The binder covers a surface that runs from a helix, across adjoining loops, to a group of strands and the proline-bearing turn between two of them. The target is a PDZ domain-containing protein from an unclassified Rotaria, and the sequence may be a single domain of it.

Target sequence: MSSWGVDPPEELQKWVEEHYVSSAVDENINLTYTNDDIRLCTMQRAIPQQKIGVQFHYFPPERFHYFKLTEDLASSLAHRAGLKPYDRIIFYNGINVESDTKYQFSELFKTSRNLPVQVLVCSPATYEHYKANNKRFHYDLPTIQRLKPVYATSSNDYTSKY

Starting minibinder, 87 residues: LSDKPLGEQRFTEDEMVWLLGRAFRIYERMRRGRASPRSARFAYDVFEMVDLNDEVLALIESADRAGRLDADLRELARAIAEAQRRQ

A model of the two together, with the target as the first chain:
């Protein structure tokens, strides 16, 4: 009977090392905190079905919501609004979602018919700093960067991809 | 194995247990601020695969029932399963 962690599959371990050895494109995760990076980003959709250019994720070990940007990013509402890959999602349209399960947040987003999508987000390093120091995220924090709303353009924002 | 991302490949139960165990060890270092960006990306990819794929979670739950997870991985696997259930 095999025991846990005794012999990793050699082919799998080699594959992992080769595919995760170097990728400057994917080195966007900075865990070093220097100052708050907290942003209020507003994306004004033209219709409720319009995609904003994000793929939502959930991180079970620390129970936070985050996102990645989709590959056709140059014109996406998310990219133009100032969202960055791996940003933690703290508020969605004025609602603190930190305590929401993956399904509660997904349902909130799916049933929302609001044309504006406003999220309060923070960088990975800021999130870890707040949690490590028992600090709470509030909508009125003085360090929040309140970015200008961005609006849908007529052609690219109509695609239903994602 | 292919050039596809982790989430686009199929793994055996033993392979998934190994991936989860390695990702968990990296996650422990991430909490202490000691993980490299490269290793952090691996951990995110593994946990995303488990989070987004019910078949993967089922493999991990099968390993749990078979007693193939140590105590730390068992607790993690059960926390993931609870987070995915609807209320």
């Amino acid at each position: 009977m095999s025991s846990w962690g005794v012999d990793p599959p050699e082919e799998l371990q080699k594959w992992v090392e080769e595919h995760y050895v170097s990728s400057a494109v994917d080195e966007n995760i900075n865990l070093t905190y220097t100052n708050d990076d907290i942003r209020l980003c507003t994306m004004q959709r033209a219709i409720p079905q319009q995609k904003i250019g994000v793929q939502f994720h959930y991180f079970p070990p620390e129970r936070f919501h985050y996102f990645k940007l989709t590959e056709d990013l140059a014109s996406s509402l998310a990219h133009r609004a100032g969202l960055k890959p791996y940003d933690r999602i703290i508020f969605y349209n004025g609602i603190n979602v930190e305590s929401d399960t993956k399904y509660q947040f997904s349902e909130l987003f799916k049933t929302s018919r609001n044309l504006p999508v406003q999220v309060l987000v923070c960088s990975p390093a800021t999130y870890e700093h707040y949690k490590a120091n028992n600090k709470r995220f509030h909508y009125d924090l003085p360090t929040i960067q309140r970015l200008k709303p961005v609006y849908a353009t007529s052609s690219n924002d109509y695609t239903s991809k994602y | 194995l292919s050039d596809k991302p982790l989430g686009e490949q199929r793994f055996t139960e033993d392979e998934m247990v190994w991936l989860l165990g390695r990702a968990f060890r990296i996650y422990e270092r991430m909490r202490r601020g000691r993980a490299s960006p490269r290793s952090a990306r691996f951990a995110y990819d593994v946990f995303e695969m488990v989070d987004l794929n019910d078949e993967v979670l089922a493999l991990i739950e099968s390993a749990d029932r078979a007693g193939r997870l140590d105590a730390d991985l068992r607790e993690l696997a059960r926390a993931i399963a609870e987070a995915q259930r609807r209320q």

All structures and binding outcomes here are computed, not observed. At the start, the binder's opening loop and helix 1 lie against target L12, W15 and V16, while helix 2 reaches from target Y20 across F59 and K68 to K102. Each trial makes several swaps in the running best, initially this starting binder.

## Trial 1: positions 45 and 60

Swapping D to E at position 45 and I to L at position 60 is likely to be very detrimental to binding. Binder D45 hydrogen-bonds to target Y20 and pairs with K68, whereas binder I60 has no stable contact. Glutamate may be too long to serve both partners, but the variant cannot be placed reliably enough to tell.

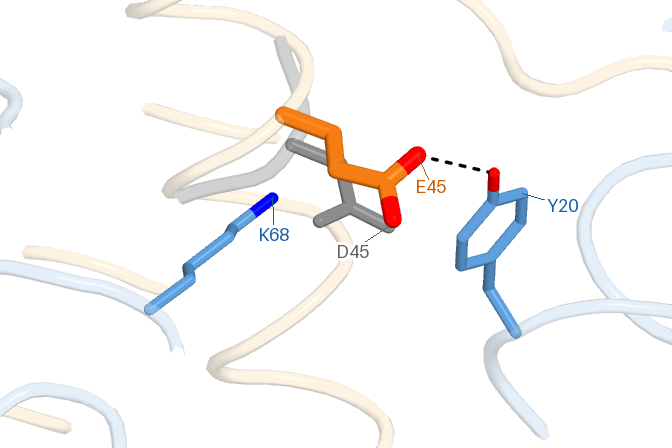
D to E at position 45 beside target Y20 and K68, with the old side chain gray, the new one orange and target residues blue. In every panel, a dashed line is a polar contact in that particular model; a bond that most other predictions lack is treated as absent in the text.

## Trial 2: positions 37 and 84

With P to W at position 37 and Q to F at position 84, the target is predicted to be engaged far worse than by the running best. Binder P37 only grazes target I29, as binder Q84 does target K102 and Y103. No dependable pose emerges, and such light contacts do not explain the loss.

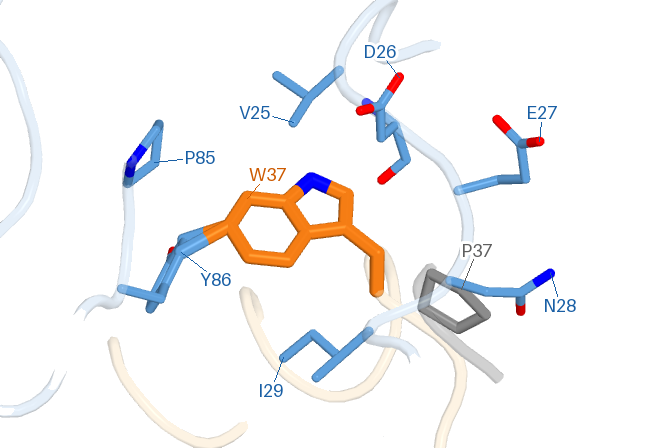
P to W at position 37, near target D26, I29 and Y86.

## Trial 3: positions 42 and 51

Consider F to R at position 42 and D to N at position 51, which greatly worsen predicted binding. Binder F42 rests on target V16 and Y20, and binder D51 forms a salt bridge with target K102. The variant's placement is uncertain. Putting charge into a hydrophobic patch, neutralizing the acid, or both could be responsible.

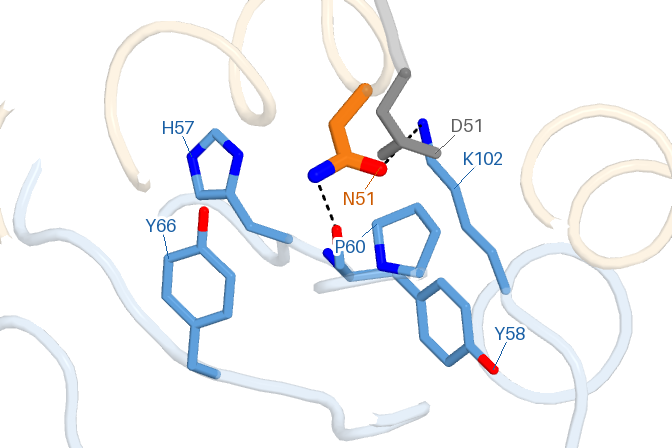
D to N at position 51, near target H57, Y58 and K102.

## Trial 4: positions 6 and 60

Swapping L to I at position 6 and I to F at position 60 is likely beneficial for binding, and both swaps carry forward. Binder I6 keeps target W15 but gives up Y20. On helix 3, binder F60 gains contact with target P60 and P61, which binder L76 and I80 release as the pose shifts. Aromatic rings stack well on prolines, a plausible source of the gain, though neither swap is tested alone.

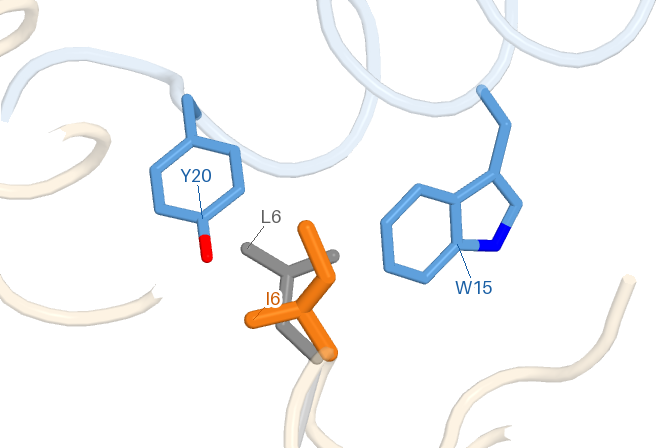
L to I at position 6, beside target W15 and Y20.

## Trial 5: positions 21, 27 and 52

With G to R at position 21, Y to T at position 27 and L to E at position 52, the target is predicted to be engaged better, and all three join the running best. Binder T27 retains the tyrosine's partners, target F59, P61 and E62, while binder R21 and E52 make no lasting contact. The pose shifts, and binder R31 now hydrogen-bonds to the backbone of target P61. A smaller residue at 27 may let helix 1 settle against this turn.

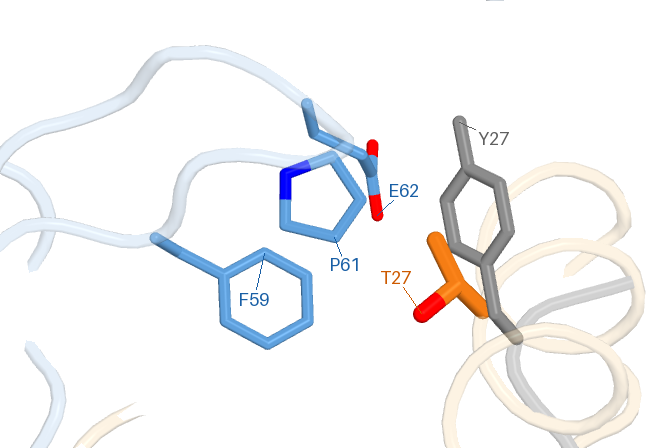
Y to T at position 27, beside target F59, P61 and E62.

## Trial 6: positions 6, 27 and 62

Consider I to L at position 6, T to R at position 27 and S to A at position 62, which sharply worsen modelled binding. Binder L6 still touches target W15, and position 62 stays out of contact. Binder R27 gains a salt bridge to target E62 but leaves P61, and binder R31 loses its backbone hydrogen bond there. Close fit at the turn may matter more than extra charge pairs.

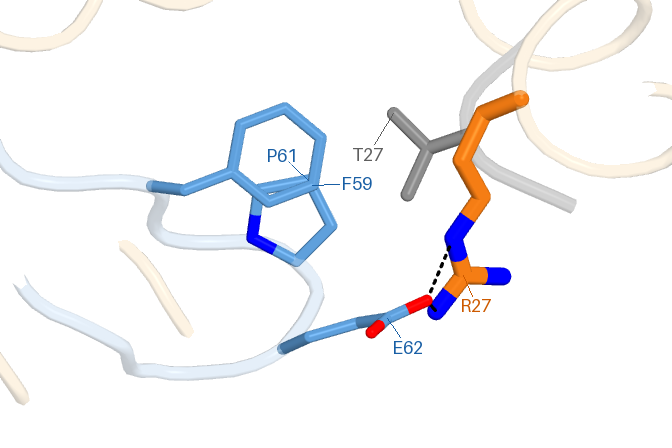
T to R at position 27, beside target F59, P61 and E62.

## Trial 7: positions 41 and 82

Swapping R to L at position 41 and E to K at position 82 is likely detrimental to binding. Binder R41 hydrogen-bonds to the backbone of target V21 and pairs with D26; leucine can do neither and keeps only target Y20. At binder position 82, a salt bridge with target R63 becomes a meeting of positive charges. Either change could account for the decline.

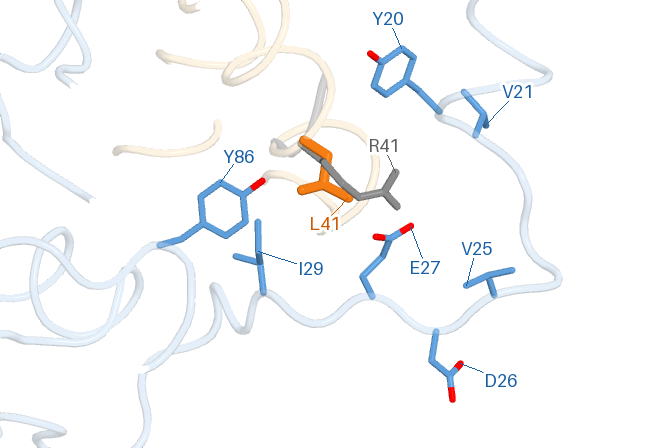
R to L at position 41, near target Y20, V21 and D26.

## Trial 8: positions 62 and 72

With S to A at position 62 and D to A at position 72, the target is expected to be engaged better, and both swaps are kept. Neither position holds a target contact before or after. Elsewhere, binder Q9 gains target W15 and binder P37 and Y44 gain target I29, while other contacts lapse. Alanine may stabilize helices 3 and 4, but the contacts give no direct explanation.

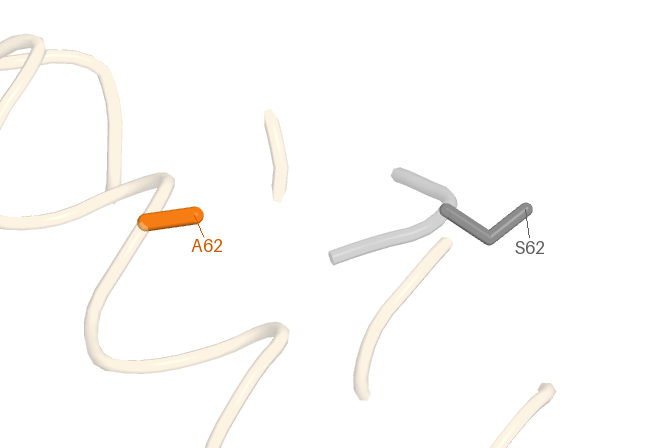
S to A at position 62, with the old binder laid onto the new pose and no target residue close enough to draw.

## Trial 9: positions 38 and 57

Consider R to F at position 38 and L to F at position 57, which make predicted binding far worse. Binder F38 meets target Y20 and V21, as the arginine does. Binder L57 sits among target Y58, P60 and K102, but F57 moves to target P61, and binder D51 loses its hold on target Y58. The ring may fit poorly into leucine's niche.

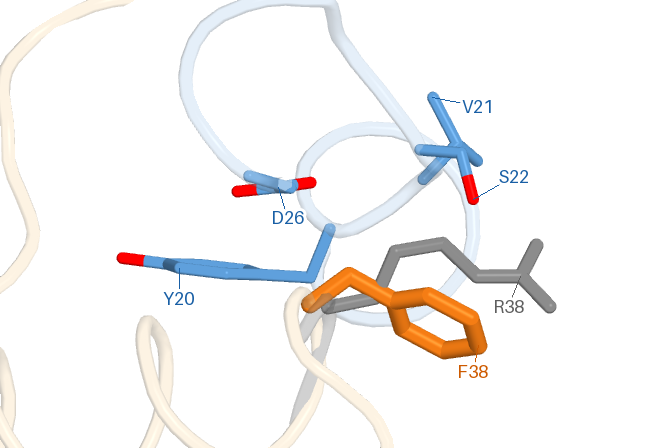
R to F at position 38, near target Y20, V21 and S22.

## Trial 10: positions 15, 38 and 42

Swapping E to D at position 15, R to F at position 38 and F to W at position 42 is likely to weaken binding. The shorter binder D15 keeps target L12 but loses P8. Binder W42 retains target V16 and Y20, and binder F38 spreads onto target S22 and V25. Meanwhile binder R41 loses its polar links to target V21 and D26, which the added packing seemingly cannot replace.

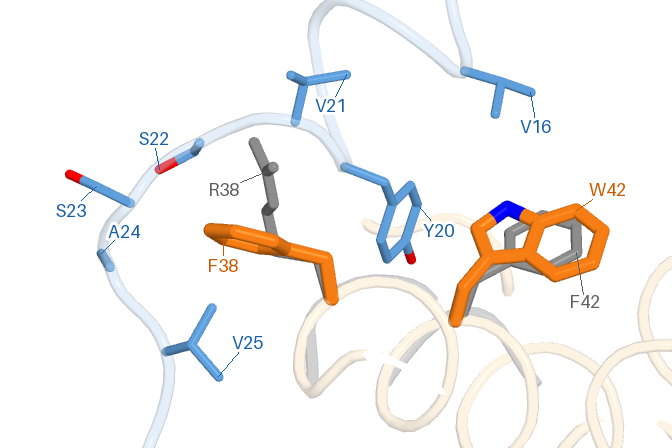
R to F at position 38 and F to W at position 42, near target V16, Y20 and V21.

## Trial 11: positions 18, 50 and 64

With W to Q at position 18, V to F at position 50 and D to W at position 64, modelled engagement is worse than for the running best. Binder W18 covers target L12, Q13 and V16, whereas glutamine merely brushes L12. Binder F50 makes less contact with target P60 than valine does, and binder W64 forfeits a salt bridge to target R63. Each loss could contribute.

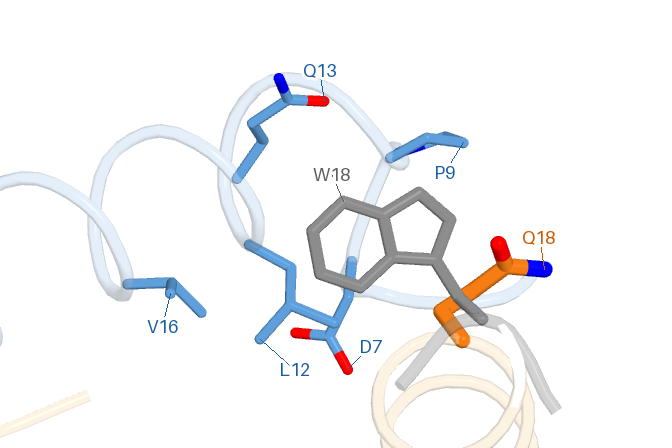
W to Q at position 18, near target L12, Q13 and V16.

## Trial 12: positions 6, 9 and 43

Consider I to L at position 6, Q to F at position 9 and A to F at position 43, which greatly reduce expected binding. Binder I6 and Q9 lie against target W15, and binder A43 skims target F59. The new rings may lack room, but without a trustworthy pose the cause stays open.

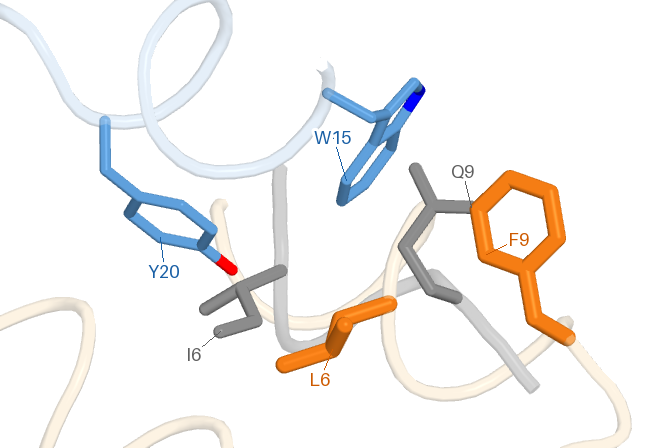
I to L at position 6 and Q to F at position 9, beside target W15 and Y20.

## Trial 13: positions 31 and 61

Swapping R to L at position 31 and E to Y at position 61 is likely harmful to binding. The binder adopts a different pose. Binder R31's links to target P61 and E62 give way to leucine contacts with target F59, F64, Y66 and Y86. Binder position 61, previously just grazing target Y58, now meets target F59, P61 and E62. The added hydrophobic surface may encourage a poorer arrangement.

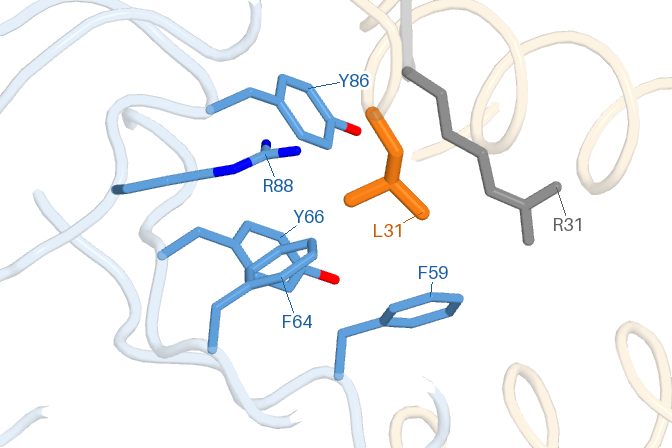
R to L at position 31 near target F59, F64, Y66 and Y86, with the old binder laid onto the new pose.

## Trial 14: positions 6 and 47

With I to F at position 6 and F to L at position 47, the target is predicted to be engaged about as well as by the running best, which stays unchanged. Binder F6 adds target Y20 to W15, and binder L47 adds target P60 to F59 and P61. Binder D51 loses its salt bridge to target K102, so gains and losses may cancel.

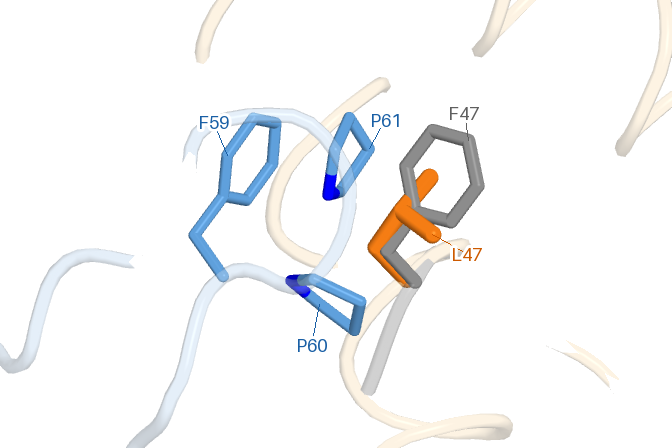
F to L at position 47, beside target F59, P60 and P61.

## Trial 15: positions 44, 47 and 51

Consider Y to W at position 44, F to D at position 47 and D to V at position 51, which severely worsen computed binding. Binder Y44 sits in the target's aromatic cluster and hydrogen-bonds to its R88. Binder F47 covers target F59 and P61, and binder D51 holds target Y58 and K102. No reliable pose results, perhaps because bulk and charge change together along helix 2.

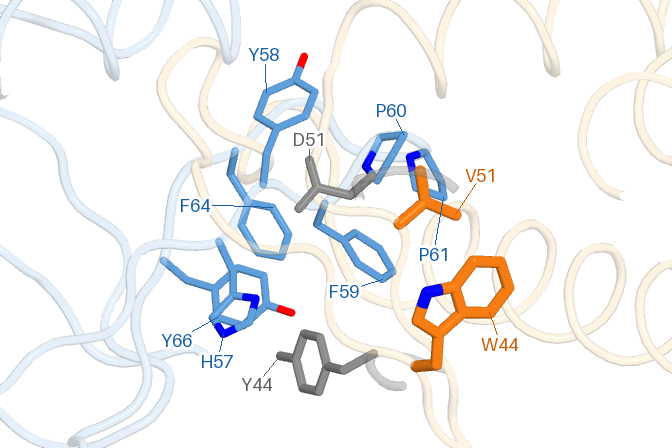
Y to W at position 44 and D to V at position 51 near target Y58, F59 and Y66, with the variant laid onto the earlier pose.

## Trial 16: positions 1, 6 and 27

Swapping L to M at position 1, I to L at position 6 and T to R at position 27 is likely very damaging to binding. Binder L1 and I6 share target W15, and binder T27 fits against target F59, P61 and E62. The variant has no convincing placement. Arginine at 27 is again suspect, although, as in trial 6, it comes with leucine at 6.

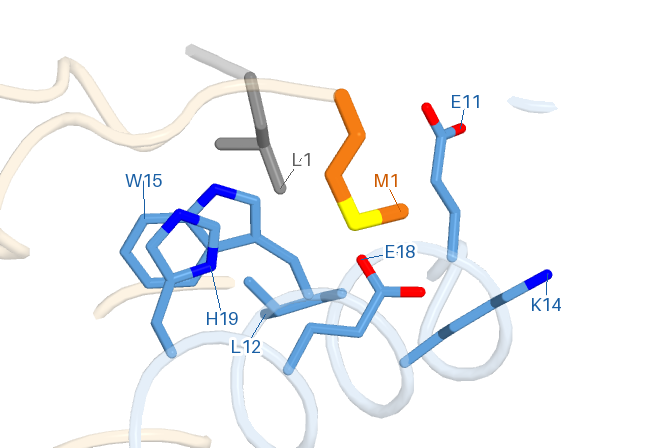
L to M at position 1 near target L12 and W15, with the variant laid onto the earlier pose.

## Trial 17: positions 31 and 44

With R to L at position 31 and Y to M at position 44, the target is expected to be engaged worse. Binder L31 still touches target E62, but loses the salt bridge and the hydrogen bond to target P61. Binder M44 stays in the aromatic cluster but loses target I29 and the hydrogen bond to R88. Packing alone appears insufficient at one or both sites.

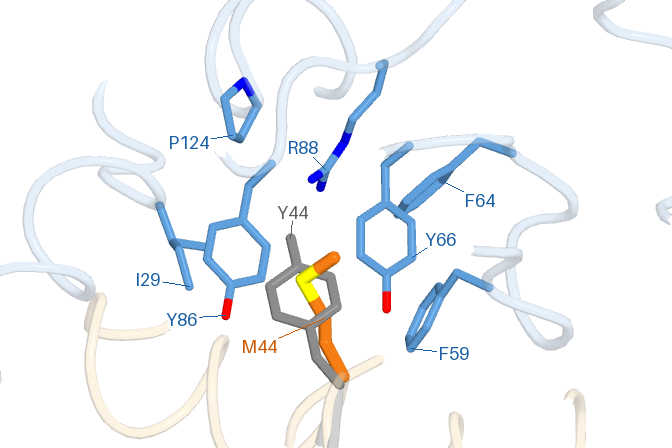
Y to M at position 44, near target I29, F59, Y66, Y86 and R88.

## The resulting design and what the target wants

The best design comes from trial 8 and is predicted to bind far better than the start. It carries binder I6 and F60 from trial 4, R21, T27 and E52 from trial 5, and A62 and A72 from trial 8.

Final sequence: LSDKPIGEQRFTEDEMVWLLRRAFRITERMRRGRASPRSARFAYDVFEMVDENDEVLALFEAADRAGRLDAALRELARAIAEAQRRQ

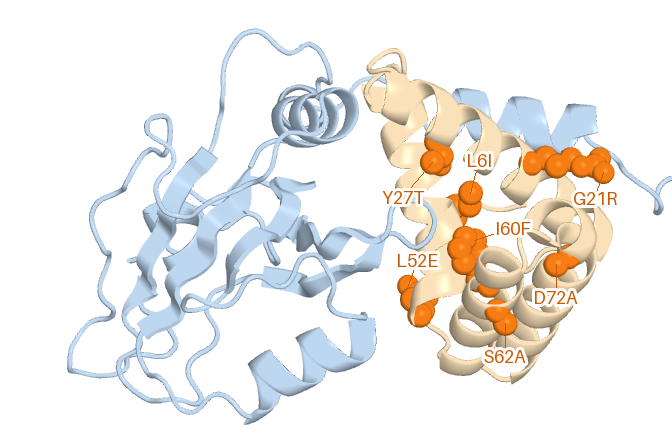
The final complex, with the target pale blue, the binder pale orange and side chains that differ from the start as orange spheres.

Because the swaps come in groups, preferences at single positions are inferences. The predictions favor hydrophobic cover for target L12, W15, V16 and Y20, supplied by the binder's opening loop, W18 and F42. Around target F59, P60 and P61, they favor a compact binder residue at 27, leucine at 57 and an aromatic ring at 60. Binder positions 6 and 47 appear to allow some hydrophobic variation.

They also favor well-placed polar partners: binder R31 for target P61 and E62, binder R41 for target V21 and D26, and binder Y44 for target R88 and the neighboring aromatics. Binder aspartates at 45, 51 and 64 suit target K68, K102 and R63, respectively. The predictions argue against replacing these polar groups with hydrophobic ones, placing charge at binder positions 27, 42 or 47, and adding bulky rings at 37, 38, 43, 50 or 57.